User: A cysteine lies among nonpolar and charged side chains on a helical face of my target, a DUF4254 domain-containing protein from Actinoplanes. How does my nanobody meet it?

Target: MVRQANTNVLEAAWRDRAGFCGVEVLDQPAGSIDLAQRAHLRAVAVRIKIAHDLLVAFADEYAPFPGELVAAQTRELVAVRILLQRYGAGDPGTGVEPRLVTEAETRHDFERLRARGRASRSAALRVVAETLREMVEFLEPVLPGLTAPDVRNVYLQLCVTSLRQLRVVQAWSARR

Starting nanobody: EVQLVESGGGLVQAGGSLRLSCVASGIDVSTHSLAWYRQPPGNERDWVATILRSGTVYADSVKGRFTVSRDNAKNTLYLQMNSLEPEDTATYYCWDWRRDIWGQGTLVTVSS

Structure prediction before any mutation:
Amino acid sequence: MVRQANTNVLEAAWRDRAGFCGVEVLDQPAGSIDLAQRAHLRAVAVRIKIAHDLLVAFADEYAPFPGELVAAQTRELVAVRILLQRYGAGDPGTGVEPRLVTEAETRHDFERLRARGRASRSAALRVVAETLREMVEFLEPVLPGLTAPDVRNVYLQLCVTSLRQLRVVQAWSARR
Amino acid sequence: EVQLVESGGGLVQAGGSLRLSCVASGIDVSTHSLAWYRQPPGNERDWVATILRSGTVYADSVKGRFTVSRDNAKNTLYLQMNSLEPEDTATYYCWDWRRDIWGQGTLVTVSS
């Protein structure tokens, strides 16, 4: 009992500070990322934000809901935003970078997904599962060309945590 | 239809080694991402490793002791387990996350 409580508190505090588990996420050296990789990193932040906001909304509507997913998405978003700042990638710039998803497009995507999840708790869990699978599908193709150690490590950890969260969602779905 | 079949489990002394196999059909292990999970007796399934096309990430508890490899000709994913500890006792599963398909599992028992 005491060991479990101490472990959970320490992990939560570390994850909140670092965004992920493991000290290596914060201490990985920077490298170089090209314009396409910068745009991709911005899109990752958008995807995490949408997933986070969906979880908050569904948790309000369907309590209880897998609450640890909200905290996980928050830590992921913080980690990616730290990378965006480190690489000066938060601003789209004027070059040949792929276009950023606008705030209006982000809000539209969120509202579309939220509407699908309002049909039932099962539908909400399916929407969350979809966003988690899509995150891994979005990250995996760019990993071979991604040599910046900090960005690559965060992307690898995002894949791992997304699949672990997917397992949580599937366990909740099976109980329904 | 995707099917995953694990094998290679058994009884082993602490400090020993085993190699597990996950034979896949309906997917190509050379280009497909999978995961290894394990379920200790009376417990929930625990994450062991995530196998991406471009790299493998391991749980801290197995890092340095367990290694994933592929045999593309046999369409098989391997889990090499070294320096086994009693805490590694579990049924080991491979998982296709895209289709939510698991194998039947293979039991590993590590005696002290």
């Amino acid at each position: 009992m005491v060991r479990q409580a101490n472990t959970n508190v320490l992990e939560a505090a570390w994850r909140d500070r670092a965004g992920f588990c493991g000290v290596e996420v914060l201490d990985q050296p920077a490298g170089s990322i090209d314009l396409a990789q910068r745009a991709h990193l911005r899109a990752v932040a958008v995807r995490i934000k949408i997933a986070h906001d969906l979880l908050v909304a569904f948790a309000d509507e369907y309590a209880p809901f897998p609450g640890e997913l909200v905290a996980a998405q928050t830590r992921e978003l913080v980690a990616v935003r730290i990378l965006l700042q480190r690489y000066g990638a938060g601003d789209p710039g004027t070059g040949v970078e792929p276009r950023l998803v606008t705030e209006a497009e982000t809000r539209h995507d969120f509202e579309r997904l939220r509407a699908r999840g309002r049909a039932s708790r099962s539908a909400a869990l399916r929407v969350v599962a979809e966003t988690l699978r899509e995150m891994v599908e979005f990250l995996e193709p760019v990993l071979p060309g991604l040599t910046a150690p900090d960005v690559r490590n965060v992307y690898l950890q995002l894949c791992v945590t997304s699949l672990r969260q997917l397992r949580v969602v599937q366990a909740w779905s099976a109980r329904r | 239809e995707v099917q995953l079949v694990e094998s290679g489990g058994g009884l082993v002394q602490a400090g020993g080694s085993l190699r597990l196999s996950c034979v896949a059909s309906g997917i190509d292990v050379s280009t497909h991402s999978l995961a290894w999970y394990r379920q200790p007796p009376g417990n929930e399934r625990d994450w062991v490793a995530t196998i991406l096309r471009s790299g493998t990430v391991y749980a801290d508890s197995v890092k340095g002791r367990f290694t994933v490899s592929r045999d593309n000709a046999k369409n098989t994913l391997y889990l090499q387990m070294n320096s086994l500890e009693p805490e590694d006792t579990a049924t080991y599963y491979c998982w296709d996350w895209r289709r939510d398909i698991w194998g039947q599992g293979t039991l590993v028992t590590v005696s002290s």

Model: Binder Leu52 rests against that cysteine, target Cys159, while binder tryptophans cover the neighboring helical surface. Numbering is sequential along each chain. All structures and binding effects described here are computed predictions, not laboratory measurements.

User: What does Leu52Lys do? This CDR2 leucine touches target Glu140 as well as Cys159.

Model: The modelled interface deteriorates sharply, and the candidate has no reliable placement. A charged tip probably suits this spot poorly, even with a glutamate nearby.

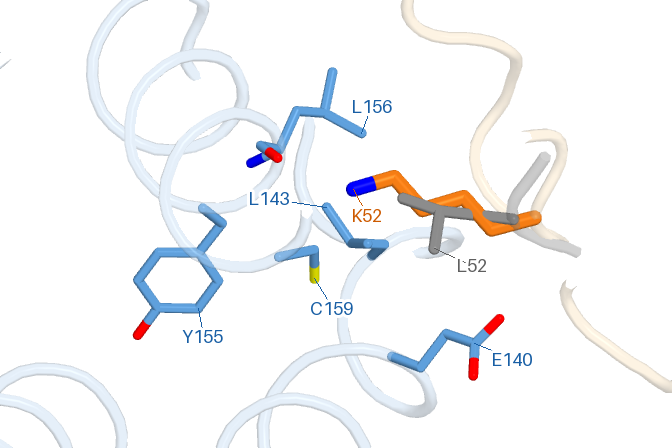
Leu52Lys overlaid on the earlier pose near target Glu140 and Cys159, with the old side chain gray, the new one orange and target residues blue. The close-ups each come from a single predicted structure, whose polar contacts are dashed; the text goes by what most predictions agree on, which may be fewer bonds.

User: And Asp28Ser, at a CDR1 position with no lasting target contact?

Model: The modelled interface is essentially unchanged. Serine makes no steady contact either, and the starting design remains the running best.

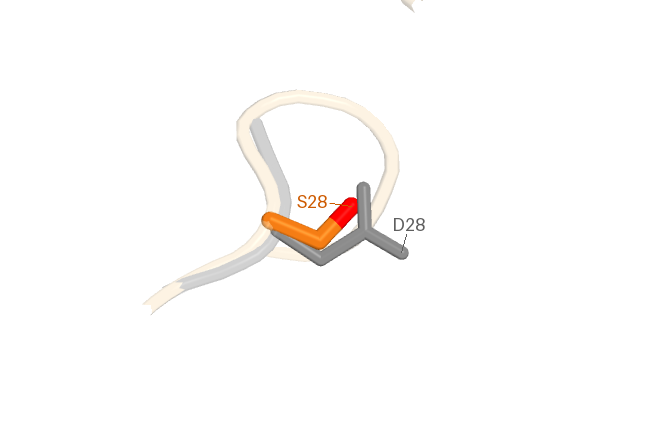
Asp28Ser, with the old binder overlaid on the new pose and no target residue close enough to draw.

User: What about Ser54Thr/Val57Phe/Arg98Lys? Binder Ser54 touches target Pro144 and has a backbone hydrogen bond with Arg152, Val57 meets target Val160, and Arg98 in CDR3 forms salt bridges with target Glu137 and Glu140.

Model: Together they make the modelled interface deteriorate greatly, leaving no trustworthy pose. Extra bulk in CDR2 or lysine's shorter reach could be responsible, but their effects cannot be separated.

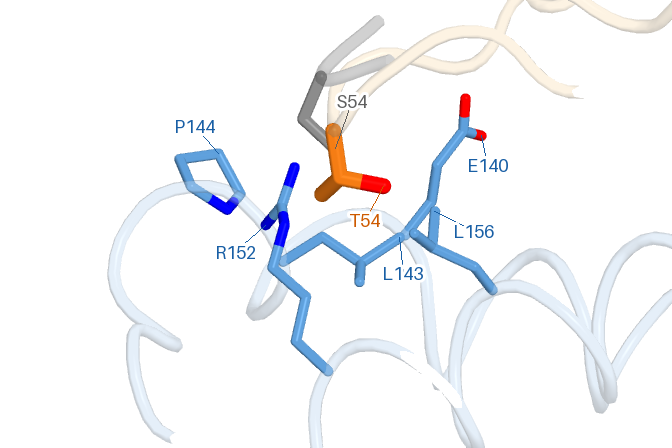
Ser54Thr overlaid on the earlier pose near target Pro144 and Arg152.

User: Trp97 in CDR3 lies against target Arg133, Val136, Glu137 and Leu163. How does Trp97Leu fare?

Model: The modelled interface deteriorates severely, and the binder's position becomes uncertain. Leucine is nonpolar but probably too small to span the patch that the indole ring covers.

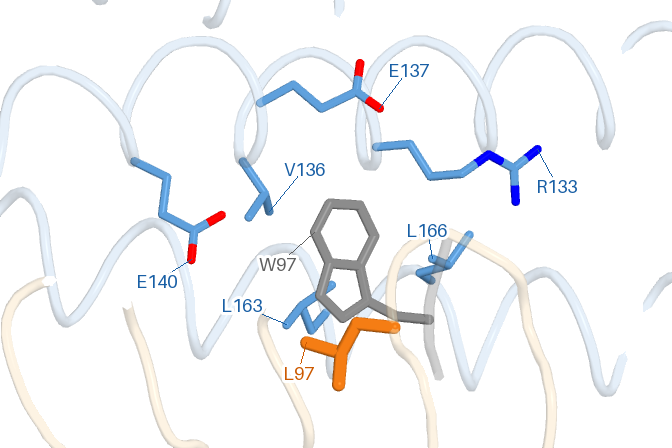
Trp97Leu overlaid on the earlier pose near target Arg133, Val136, Glu137 and Leu163.

User: What happens with His32Asn? This CDR1 histidine has no steady partner on the target.

Model: The modelled interface improves, making this candidate the running best. Asparagine has no steady partner either, so the contacts do not explain the gain.

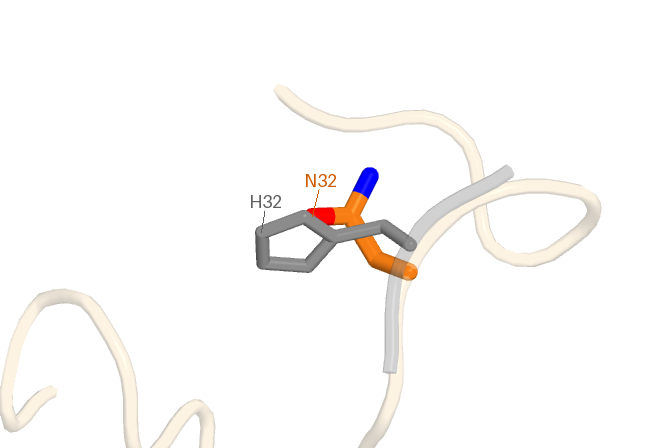
His32Asn, with no target residue close enough to draw.

User: On that background, what about Ser33Gly/Leu52Ser/Ser54Asp? Binder Ser33 hydrogen-bonds to target Glu140, Leu52 touches target Cys159, and Ser54 now meets target Leu143 while keeping its backbone bond with Arg152.

Model: There is a large deterioration in the modelled interface, with no dependable pose. A lost hydroxyl, reduced nonpolar surface or the added charge might each contribute.

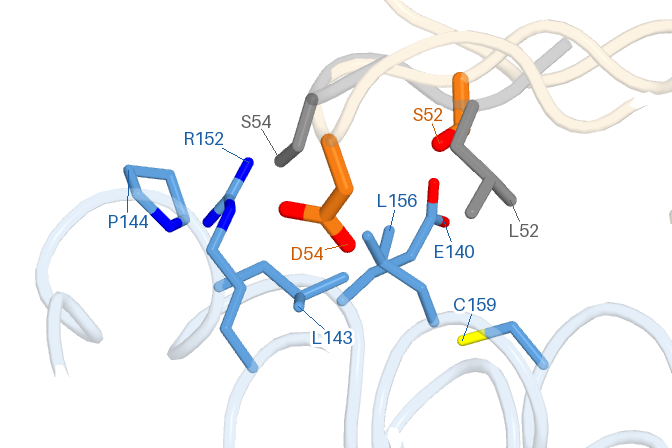
Ser54Asp and Leu52Ser overlaid on the earlier pose near target Leu143, Arg152 and Cys159.

User: In the running best, CDR2's Thr50 sits against target Val160. What does Thr50Ala do?

Model: The modelled interface deteriorates markedly, and no convincing placement emerges. Alanine probably leaves a gap beside the valine.

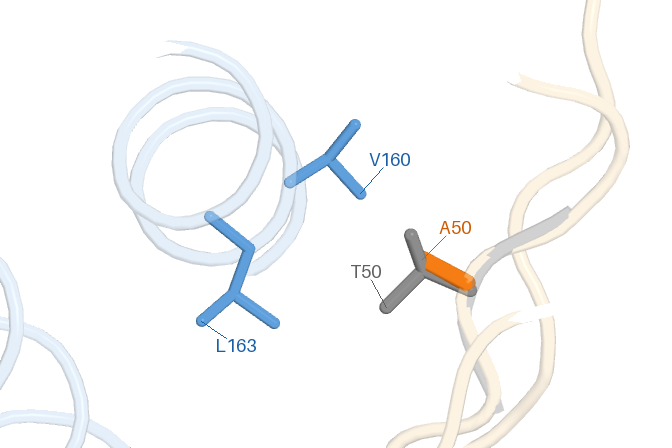
Thr50Ala overlaid on the earlier pose near target Val160 and Leu163.

User: And Leu52Gln, replacing the leucine against target Cys159?

Model: The modelled interface deteriorates steeply, leaving the pose unresolved. Glutamine is neutral and of roughly similar size, which suggests that polarity is unwelcome here even without charge.

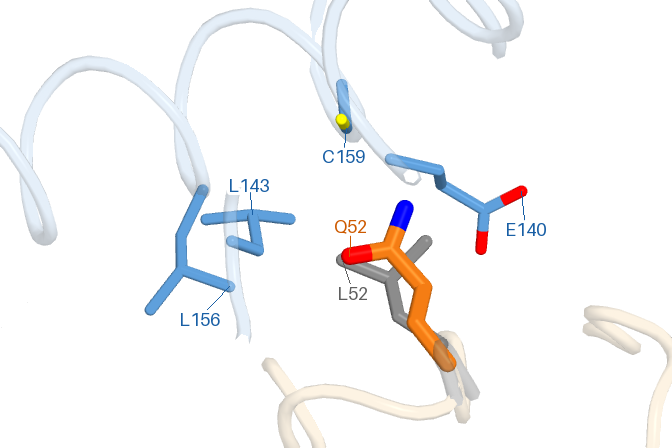
Leu52Gln overlaid on the earlier pose near target Leu143, Leu156 and Cys159.

User: How about Thr50Ser, at the contact with target Val160?

Model: Here too the modelled interface deteriorates greatly, without a reliable pose. Serine keeps the hydroxyl but lacks the methyl group, so threonine's branched bulk seems to be what matters.

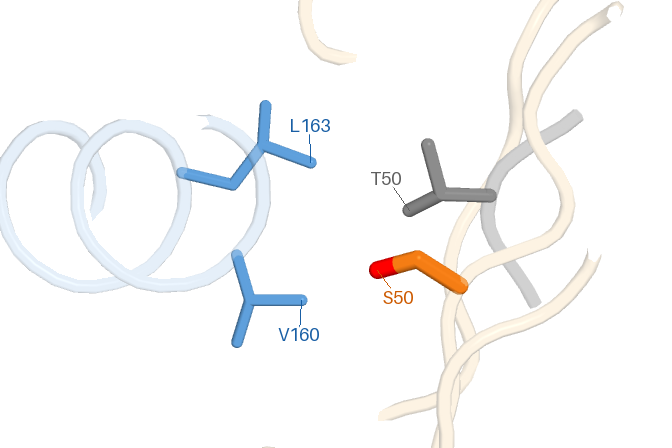
Thr50Ser near target Val160 and Leu163.

User: Gly55 in CDR2 makes no persistent target contact. What comes of Gly55Ala?

Model: The modelled interface improves, and Ala55 joins Asn32 in the running best. The alanine just grazes target Arg152 and Leu156. Binder Arg53 gains packing against target Glu140, while binder Ser54 loses its contact with target Leu143 and its backbone bond with Arg152. Alanine restricts the backbone more than glycine does, so it may settle the loop into a more suitable shape.

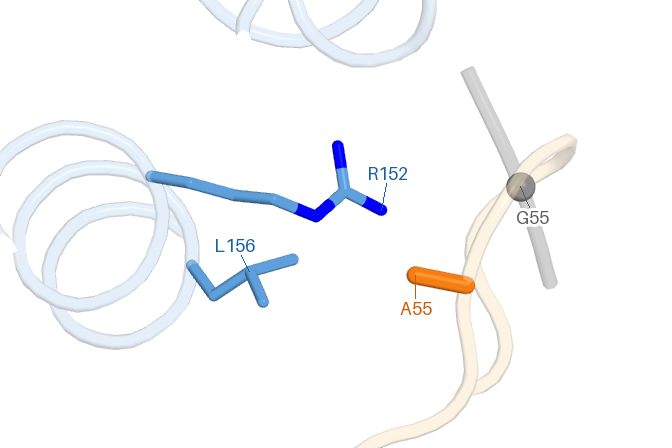
Gly55Ala near target Arg152 and Leu156.

User: Binder Leu52 now touches both Glu140 and Cys159 on the target. What about Leu52Asn?

Model: The modelled interface deteriorates heavily, and the candidate cannot be placed with confidence. Asparagine branches like leucine but is polar, so shape alone appears insufficient.

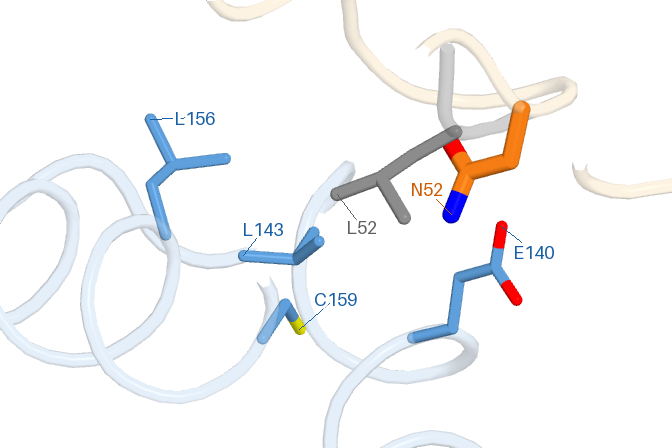
Leu52Asn overlaid on the earlier pose near target Glu140 and Cys159.

User: And Ser33His, where the CDR1 serine hydrogen-bonds to target Glu140?

Model: The modelled interface deteriorates by a wide margin. Histidine holds no steady target contact, probably because its ring cannot fit where the small hydroxyl meets the carboxylate.

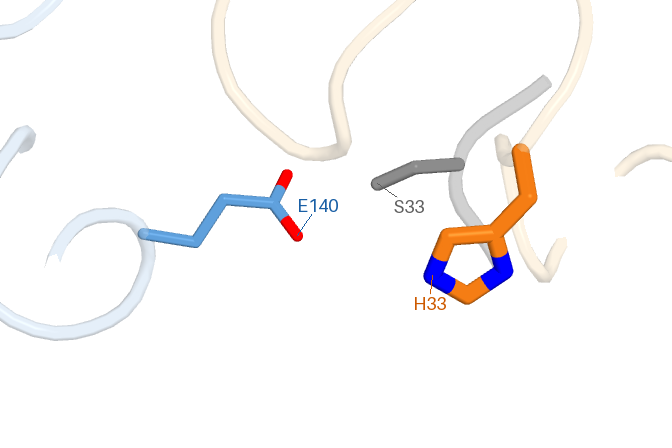
Ser33His near target Glu140.

User: What does Arg98Asn do? In the running best, this arginine forms a salt bridge with target Glu137.

Model: The modelled interface deteriorates, though less drastically. Asparagine only brushes target Arg133 and Glu137, and the loss of charge and reach is the likely cause.

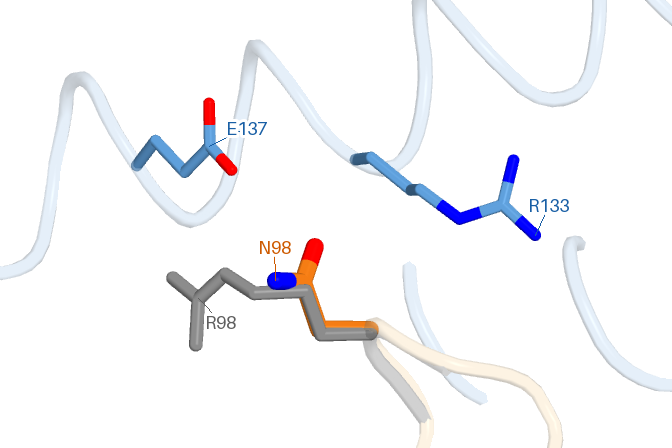
Arg98Asn near target Arg133 and Glu137.

User: How does Thr50Val/Thr56Ile/Asp100Asn fare? Binder Thr50 now only skims target Val160 and Leu163, Thr56 in CDR2 has no stable contact, and Asp100 in CDR3 lies against target Gln170.

Model: The modelled interface improves, and all three substitutions enter the running best. Val50 packs against target Val160 and Leu163, Ile56 finds no steady partner, and Asn100 keeps the Gln170 contact. Binder framework residues Glu44 and Asp46 gain salt bridges with target Arg167 and Arg164, respectively. Valine keeps threonine's branching with a methyl in place of the hydroxyl, which plausibly suits this nonpolar patch, but no single substitution can be credited.

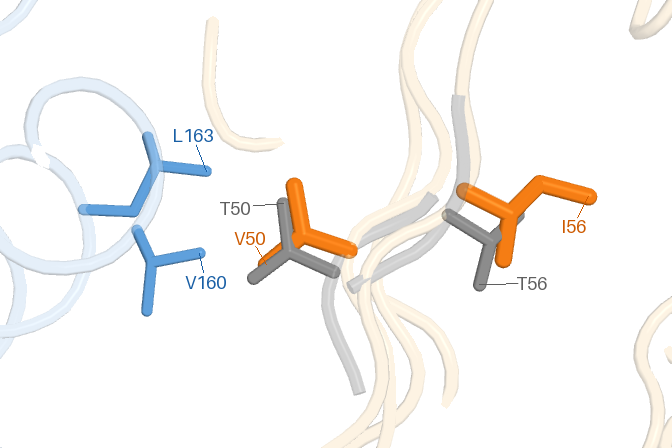
Thr50Val and Thr56Ile, with target Val160 and Leu163.

User: What about Leu52Ser/Arg53Gln/Val57Phe? Binder Leu52 touches target Glu140 and Cys159, Arg53 meets that glutamate through packing and a backbone hydrogen bond, and Val57 rests on target Leu156 and Val160.

Model: The modelled interface deteriorates sharply, and the binder adopts a different pose. Ser52 lightly touches target Val23 and Asp27, Gln53 has no lasting contact, and Phe57 lies against target Leu26 and Ile82. The combined changes probably spoil CDR2's fit to the original site.

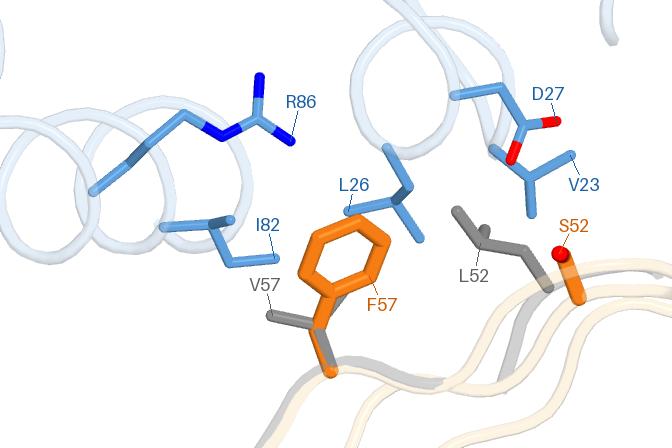
Val57Phe and Leu52Ser near target Val23, Leu26, Asp27 and Ile82, with the old binder overlaid on the new pose.

User: Which design is best overall, and what does this target want from a binder?

Model: The best carries His32Asn/Thr50Val/Gly55Ala/Thr56Ile/Asp100Asn. Its modelled interface is confidently predicted and improves greatly on the start.

Its sequence: EVQLVESGGGLVQAGGSLRLSCVASGIDVSTNSLAWYRQPPGNERDWVAVILRSAIVYADSVKGRFTVSRDNAKNTLYLQMNSLEPEDTATYYCWDWRRNIWGQGTLVTVSS

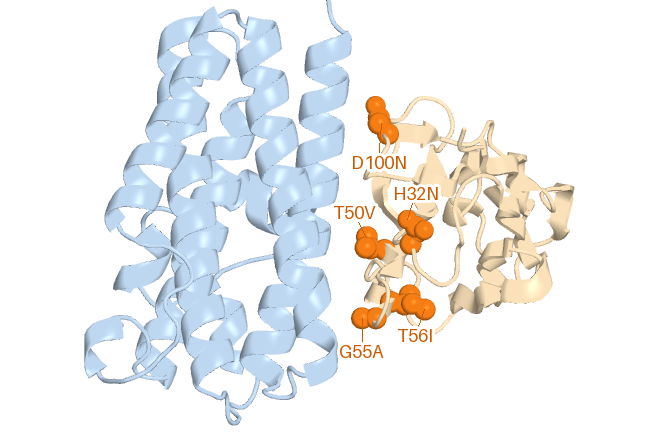
The whole final complex, with the target pale blue, the binder pale orange and side chains that differ from the start as orange spheres.

The predictions favor a nonpolar center: leucine at binder position 52 against target Cys159, a branched residue such as valine at 50 against target Val160 and Leu163, and tryptophan at 97 across target Val136 and Leu163. Binder Tyr37, Trp47, Val57, Trp95 and Trp102 add packing, though none is tested alone.

Around that center, they favor a small hydrogen-bond donor, binder Ser33, for target Glu140 and a long positive side chain, binder Arg98, for target Glu137. Acidic framework residues pair with target Arg164 and Arg167 in the best design. Binder Asn32 and Ala55 are also favored, despite little or no direct contact.

The predictions argue against polar or charged residues at binder position 52, smaller side chains at 50 or 97, histidine at 33, and a short neutral residue at 98.